Engineer: The binder covers a mostly helical surface of the NMDA receptor NMDAR2C subunit from Planctomycetota, possibly a single domain of it.

The target sequence is: MNLKEQWRRFWKAAGAKGDASGPWSDLSARYSEPHRAYHTLRHIAHCLEEFEPVRAEAKDPVAVEMAVWYHDAIYDTHRRDNEERSAVLAEGTATGAGLGPGLARRVGELIRVSTHKKSAAEPDARLFADIDLAILGQTPERFAEYERQVRQEYAWVAEPDFRIGRSKILETFLDRFSIYMTPVFQDKYEKQARLNLTASILVLKGGVV

The starting minibinder is: SEESKEERKERMLKALKEMIKRIKKRIKITEEKLKKNNTENIRQNLKYLYEVLKEVEEMYKELKQ

Backbone model:
Amino acid sequence: MNLKEQWRRFWKAAGAKGDASGPWSDLSARYSEPHRAYHTLRHIAHCLEEFEPVRAEAKDPVAVEMAVWYHDAIYDTHRRDNEERSAVLAEGTATGAGLGPGLARRVGELIRVSTHKKSAAEPDARLFADIDLAILGQTPERFAEYERQVRQEYAWVAEPDFRIGRSKILETFLDRFSIYMTPVFQDKYEKQARLNLTASILVLKGGVV
Amino acid sequence: SEESKEERKERMLKALKEMIKRIKKRIKITEEKLKKNNTENIRQNLKYLYEVLKEVEEMYKELKQ
Repeated sequence: MNLKEQWRRFWKAAGAKGDASGPWSDLSARYSEPHRAYHTLRHIAHCLEEFEPVRAEAKDPVAVEMAVWYHDAIYDTHRRDNEERSAVLAEGTATGAGLGPGLARRVGELIRVSTHKKSAAEPDARLFADIDLAILGQTPERFAEYERQVRQEYAWVAEPDFRIGRSKILETFLDRFSIYMTPVFQDKYEKQARLNLTASILVLKGGVV
Repeated sequence: SEESKEERKERMLKALKEMIKRIKKRIKITEEKLKKNNTENIRQNLKYLYEVLKEVEEMYKELKQ
């Protein structure tokens, strides 16, 4: 099933009012922006794929799926408020579609959580965060591709500065007690994610390209 | 060019040593958590850390020779 059809099914299942094609055209255009390499519909498709087996564990699966669709909808590597702007967009779409203020709020909260320390006790926030980080636990080949795509999105950053900054970011994941917050994602990806991060940090610090 | 390869090797060995130190620090912290609260989650995390340490130490040995 292609992503356009998956979006239409989500729109209908959520009980959204109005036609799904307008919001789809907007999302598709945003995720097709030429500066994006990793943060495209491929990333969204992967997140949706990771969510499907664990959908029943979500307290509000509509909110989680909507957060997946919208969490990177606004993406500019020169800015620090992409998640906030994406949350506002998602809240506005939910409100305009008649989905109710409760759902709009939950979606916005999920998207904003990815930027700051949250009171991370909420089950859906933990699940959403793990879905977004599933890329870290992929095959070494896919993870290396992901790192090249991130380098491309930050092409405006000089190589030495990128290597320092990127390695510090990756090190923060390794410094966590666990990278993933849910048992399902820990079982699937914890070991491989740690190996992938280690390998990438070696490349960044060793200068091998 | 030969000199450049040796400099790269030295940087990688340094990075691997730093990484081994970080993994060992994480293991020590996790072992202390385990003593205070012996849960499956902590045991499993510790197992992953030992496995990663083994692989990184092997990388260091192979590069050093």

Analyst: Its two helices cross the target's hydrophobic Leu195, Thr198 and Leu202, the loop residue Phe177 and several charged side chains. Here, numbers up to 65 denote binder residues and higher ones target residues. All structures and effects on binding are computed, not measured.

Engineer: One mutant combines alanine 15 to methionine and glutamate 55 to arginine. The old residues touch Lys205 and Leu195, respectively. Is the interaction likely to be reinforced?

Analyst: No, likely badly undermined. No reliable binding arrangement emerges. Crowding at 15 or charge reversal at 55 could be responsible.

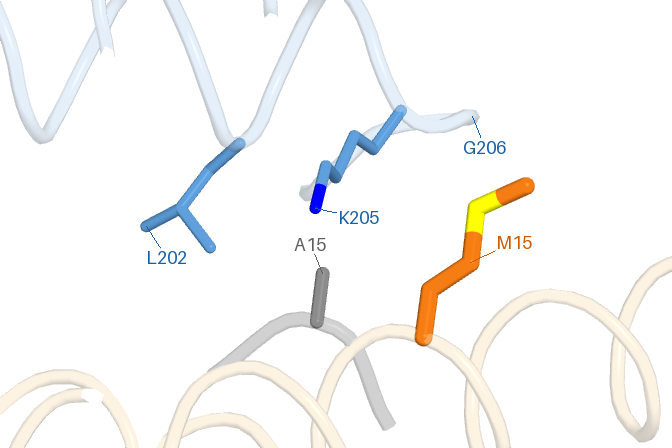
Alanine 15 to methionine near Leu202, Lys205 and Gly206, with the old side chain gray, the new one orange and target residues blue. Only one of the repeated predictions is pictured each time, with dashes for its possible hydrogen bonds; some don't hold up in repeat predictions, and the text doesn't count them.

Engineer: How would you classify asparagine 41 to aspartate with valine 52 to leucine? Asn41 grazes Phe177 and Gln186, while Val52 rests on Leu195.

Analyst: Strongly affinity-reducing, by prediction. The model cannot place this binder with confidence, so neither the added charge nor the added bulk can be singled out.

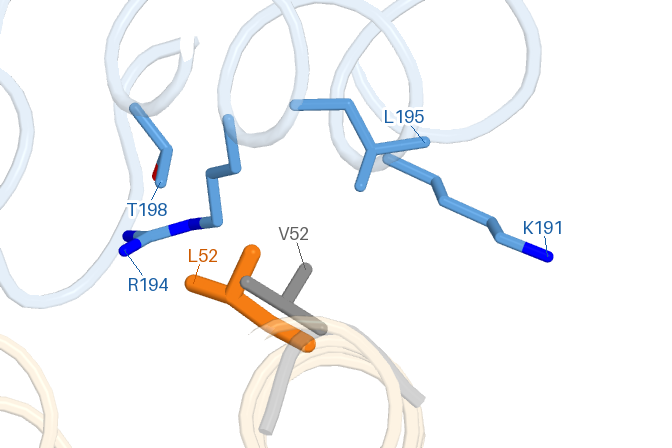
Valine 52 to leucine near Lys191, Arg194, Leu195 and Thr198.

Engineer: Leu16 lies against Leu202. Would leucine 16 to methionine help or hurt?

Analyst: It is predicted to help greatly, and this becomes the parent sequence. Met16 keeps that contact, while Met19 gains Leu174, Arg26 settles against Asp175 and Val52 reaches Thr198. The flexible, unbranched side chain may let both helices seat better.

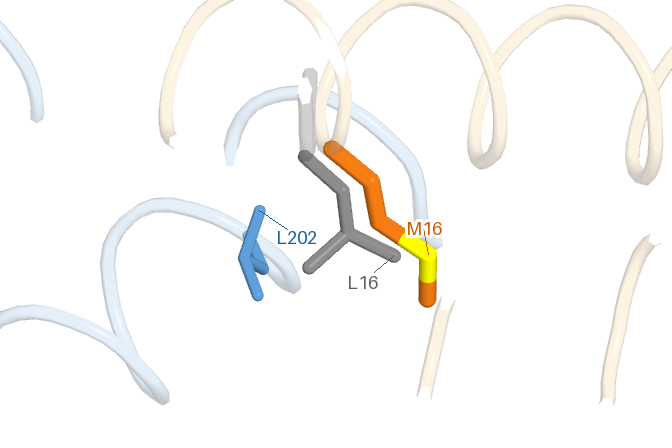
Leucine 16 to methionine beside Leu202.

Engineer: Leu49 leans on Arg194. Characterise the outcome of leucine 49 to arginine.

Analyst: Essentially unchanged binding is expected, so Leu49 stays. The arginine hydrogen-bonds to the backbone of Arg176 and Phe177, but repulsion from nearby Arg194 may cancel the benefit.

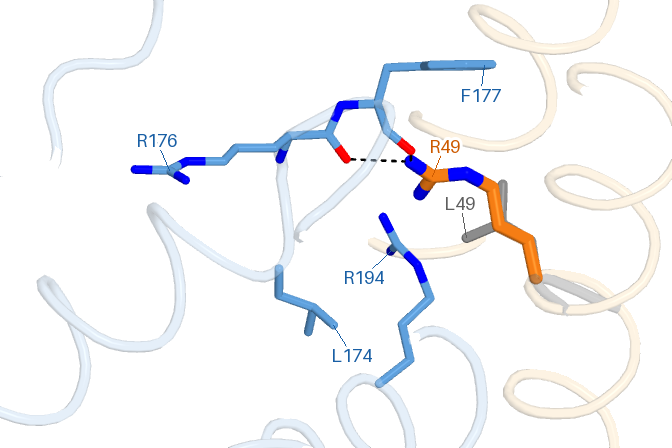
Leucine 49 to arginine near Leu174, Arg176, Phe177 and Arg194.

Engineer: Take asparagine 41 to arginine with asparagine 45 to glutamine. Asn41 only brushes Phe177 and Gln186; Asn45 sits against Phe177. Tighter or looser than the parent sequence?

Analyst: Tighter in the model, and both swaps join the parent sequence. Arg41 meets Pro183 and hydrogen-bonds to Gln186, while Gln45 spans Phe177, Ser178 and Glu190. Longer reach plausibly helps, though this mutant cannot divide the credit.

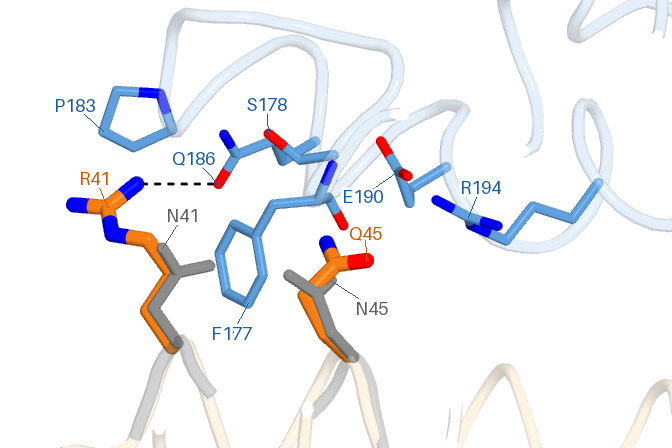
Asparagine 41 to arginine and asparagine 45 to glutamine near Phe177, Ser178, Pro183, Gln186 and Glu190.

Engineer: Ala15 touches Lys205, and Gln65 has no lasting partner. Are alanine 15 to valine and glutamine 65 to serine likely to reinforce the interaction?

Analyst: No, it is likely left as is, and neither is kept. Val15 adds Leu202 and Ser65 stays free. Polar contacts form with Asp187 and Lys191, but Arg11 loses two backbone hydrogen bonds, suggesting an even trade.

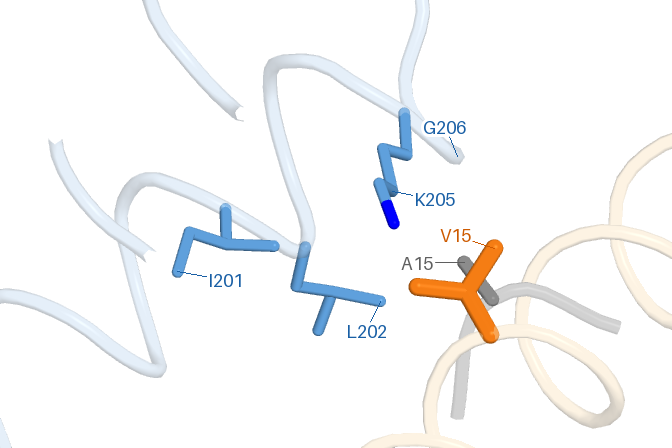
Alanine 15 to valine near Ile201, Leu202, Lys205 and Gly206.

Engineer: Classify glutamate 18 to methionine with isoleucine 42 to leucine. Glu18 forms a salt bridge with Lys205, and Ile42 contacts Phe177.

Analyst: Predicted to be sharply affinity-reducing. Neither replacement holds a steady contact, and Arg8 leaves Val208. Losing the charge pair, the fit against the aromatic ring, or both could explain it.

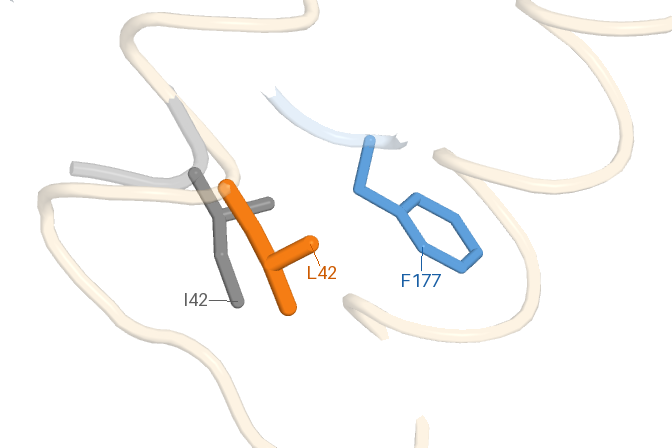
Isoleucine 42 to leucine beside Phe177.

Engineer: Would alanine 15 to valine with isoleucine 29 to arginine help or hurt? Ala15 meets Lys205; Ile29 has no stable target contact.

Analyst: Neither, really, as modelled, so the parent sequence stands. Val15 again adds Leu202, and Arg29 finds no partner. Met19 exchanges Leu174 for Leu202, apparently without net gain.

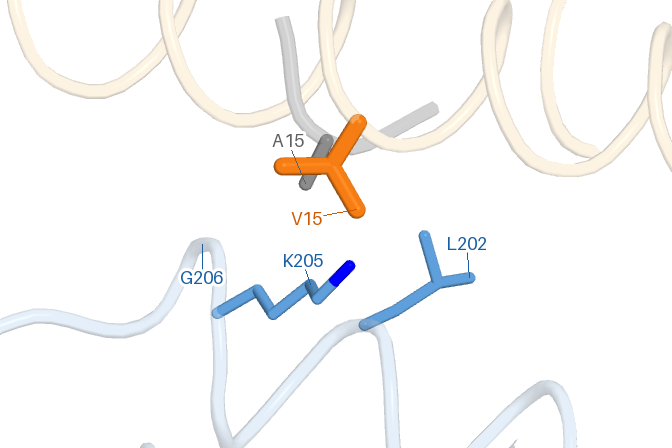
Alanine 15 to valine near Leu202, Lys205 and Gly206.

Engineer: What is the outcome of isoleucine 29 to arginine alone, at that unengaged position?

Analyst: Predicted binding is unchanged, and Ile29 stays. Arg26 shifts its packing from Asp175 to Arg176, but Arg29 remains off the target, probably why it matters little.

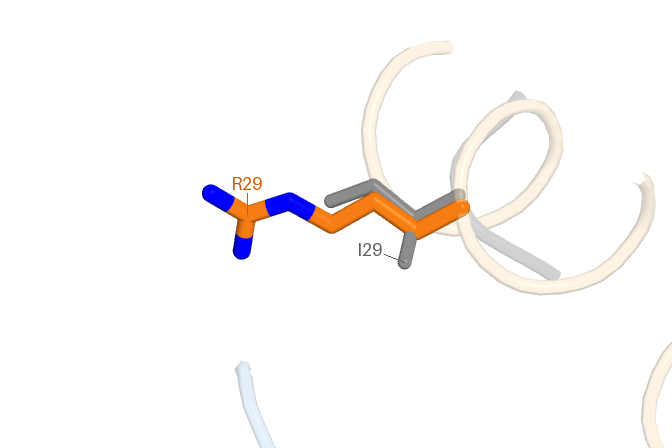
Isoleucine 29 to arginine, with no target residue close enough to draw.

Engineer: Arg11 lies on Gly206 and hydrogen-bonds to the backbone of Lys205, Gly206 and Gly207. Is arginine 11 to lysine tighter or looser?

Analyst: Neither; computed affinity roughly matches the parent sequence, which stays. Lys11 keeps the Gly206 contact without the hydrogen bonds, suggesting they contribute little.

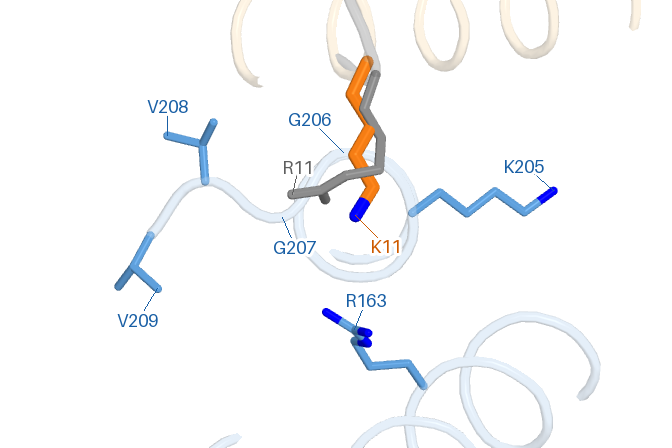
Arginine 11 to lysine near Lys205, Gly206, Gly207 and Val208.

Engineer: Arg8 touches Val208, and Lys33 touches Phe177. Are arginine 8 to methionine and lysine 33 to glutamate likely to strengthen the interaction?

Analyst: No, it likely stays much the same, and both are dropped. Met8 only skims Gly206 and Val208, while Glu33 still meets Phe177. Neither positive charge seems essential.

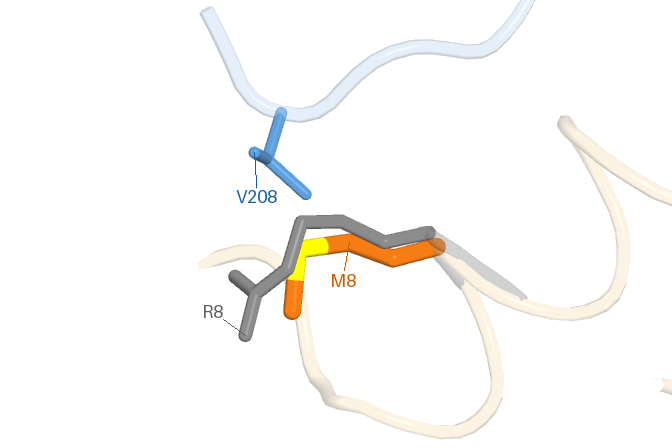
Arginine 8 to methionine beside Val208.

Engineer: Tyr48 lies across Glu190 and Lys191. How do you classify tyrosine 48 to glutamate?

Analyst: Affinity-reducing, the prediction says. Glu48 retains only Lys191, and Arg8 loses Val208. The ring probably covers those side chains better, and an acid may be unwelcome near Glu190.

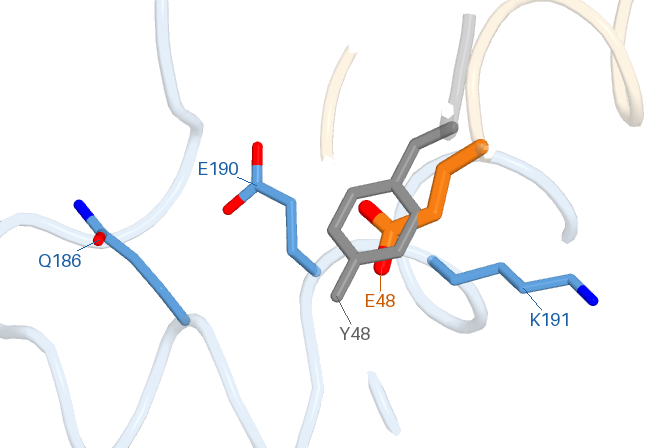
Tyrosine 48 to glutamate near Gln186, Glu190 and Lys191.

Engineer: Would lysine 33 to alanine with lysine 64 to alanine help or hurt? Lys33 rests on Phe177; Lys64 has no consistent partner.

Analyst: Neither is expected, so both lysines stay. Ala64 remains free, while Ala33 still touches Phe177 and Thr30 joins it. Length at 33 appears dispensable.

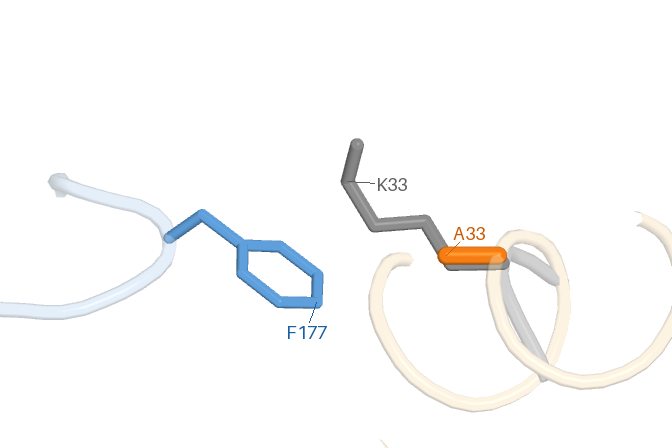
Lysine 33 to alanine beside Phe177.

Engineer: Characterise alanine 15 to valine with lysine 33 to glutamine. The originals contact Lys205 and Phe177, respectively.

Analyst: Unchanged binding in the model, and neither carries forward. Gln33 keeps Phe177, and Val15 adds Leu202. As in every Val15 mutant, Met19 loses Leu174, which may offset the gain.

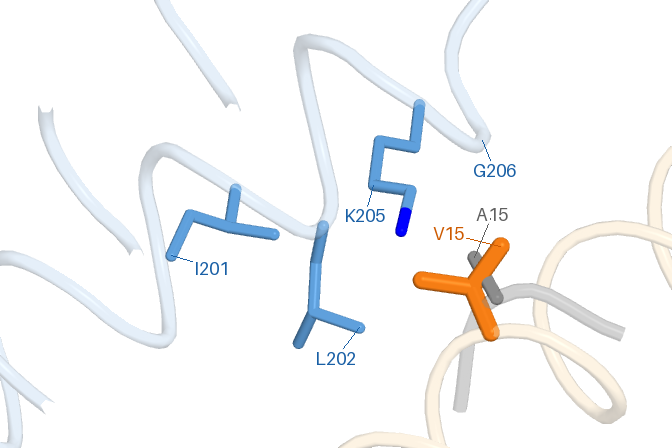
Alanine 15 to valine near Ile201, Leu202, Lys205 and Gly206.

Engineer: Consider arginine 26 to lysine with glutamine 45 to arginine. Arg26 touches Asp175 and hydrogen-bonds to its backbone; Gln45 meets Phe177, Ser178 and Glu190. Tighter or looser?

Analyst: Much looser, by prediction. Lys26 preserves both contacts. Arg45 gains hydrogen bonds and a salt bridge with Glu190 but approaches Arg194, and the Glu18 bridge to Lys205 disappears. Repulsion from Arg194 is plausible, although neither swap is isolated.

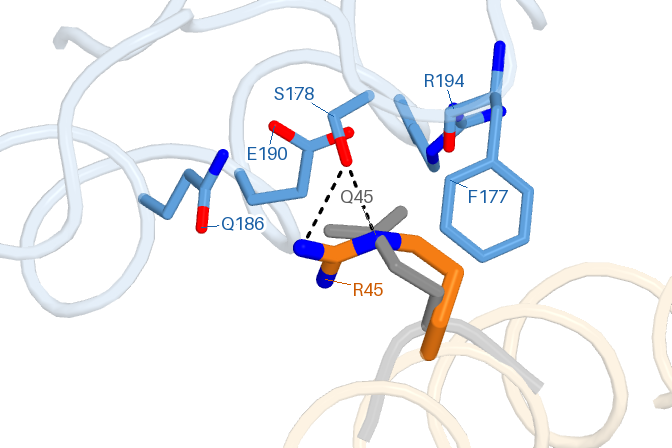
Glutamine 45 to arginine near Phe177, Ser178, Glu190 and Arg194.

Engineer: Arg22 forms salt bridges with Glu171 and Asp175, close to Lys205, and Ile42 touches Phe177. Are arginine 22 to tyrosine and isoleucine 42 to phenylalanine likely to reinforce the interaction?

Analyst: No, likely severely undermined. The binder sits differently, with Tyr22 on Thr198, Ile201 and Leu202, and Phe42 without a steady partner. Either the lost bridges or the bulkier residue at 42 might displace it.

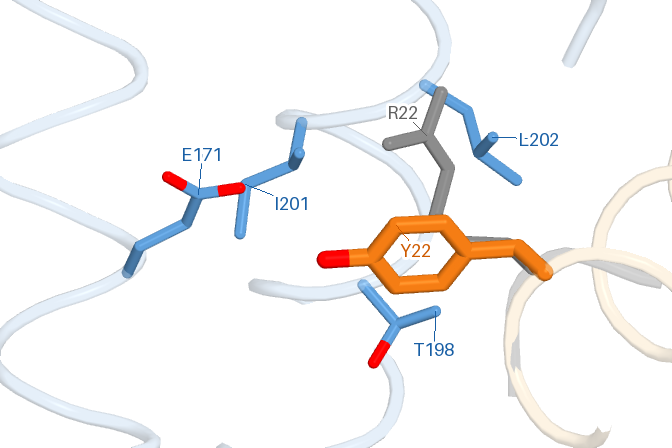
Arginine 22 to tyrosine near Glu171, Thr198, Ile201 and Leu202, with the old binder laid onto the new pose.

Engineer: Gln45 spans Phe177, Ser178 and Glu190. Classify glutamine 45 to asparagine.

Analyst: Neutral, as computed, so Gln45 stays. Asn45 gives up Glu190 but still touches Phe177, hydrogen-bonding to its backbone and to Ser178. Since this reversal costs little, Arg41 probably supplied most of the pair's earlier gain.

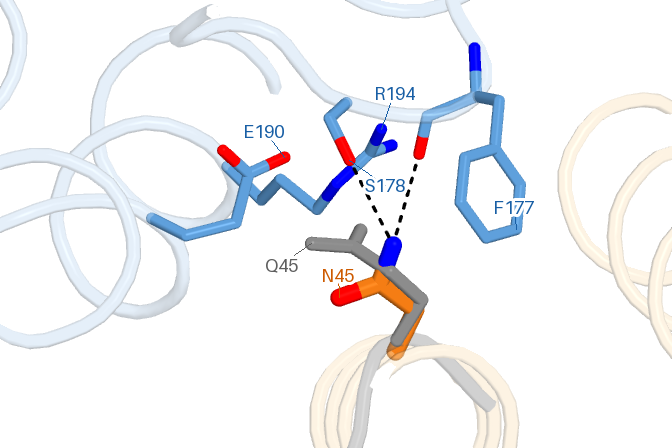
Glutamine 45 to asparagine near Phe177, Ser178, Glu190 and Arg194.

Engineer: Which design is best overall?

Analyst: The one combining leucine 16 to methionine, asparagine 41 to arginine and asparagine 45 to glutamine. It is predicted to bind far better than the start, with a confidently modelled interface.

Its sequence is: SEESKEERKERMLKAMKEMIKRIKKRIKITEEKLKKNNTERIRQQLKYLYEVLKEVEEMYKELKQ

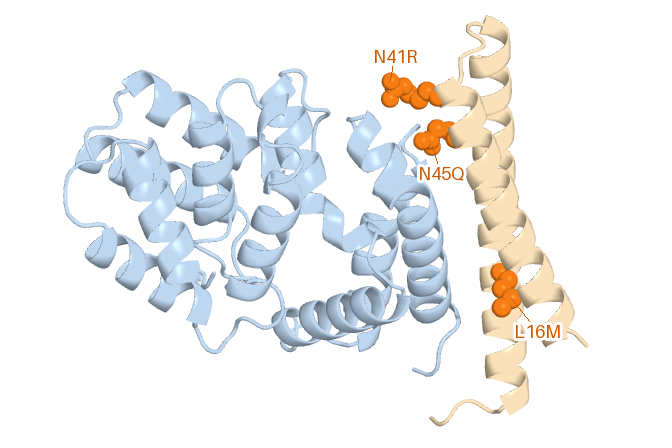
The whole final complex, with the target pale blue, the binder pale orange and side chains that differ from the start as orange spheres.

Engineer: What does this target want from a binder?

Analyst: The predictions favor flexible methionine at 16 against Leu202, arginine at 41 reaching Pro183 and Gln186, a neutral amide at 45 beside Phe177, and tyrosine rather than glutamate at 48 over Glu190 and Lys191. Met19 and Val52 supply further hydrophobic contact.

On evidence from paired swaps only, they also favor keeping the salt bridges of Glu18 and Arg22, along with Ile42, Val52 and Glu55, and a small residue at 15. Positions 8, 11, 29, 33, 64 and 65 tolerate the swaps tried. Avoid counting on extra positive charge near Arg194: even with new hydrogen bonds, it brings no predicted gain.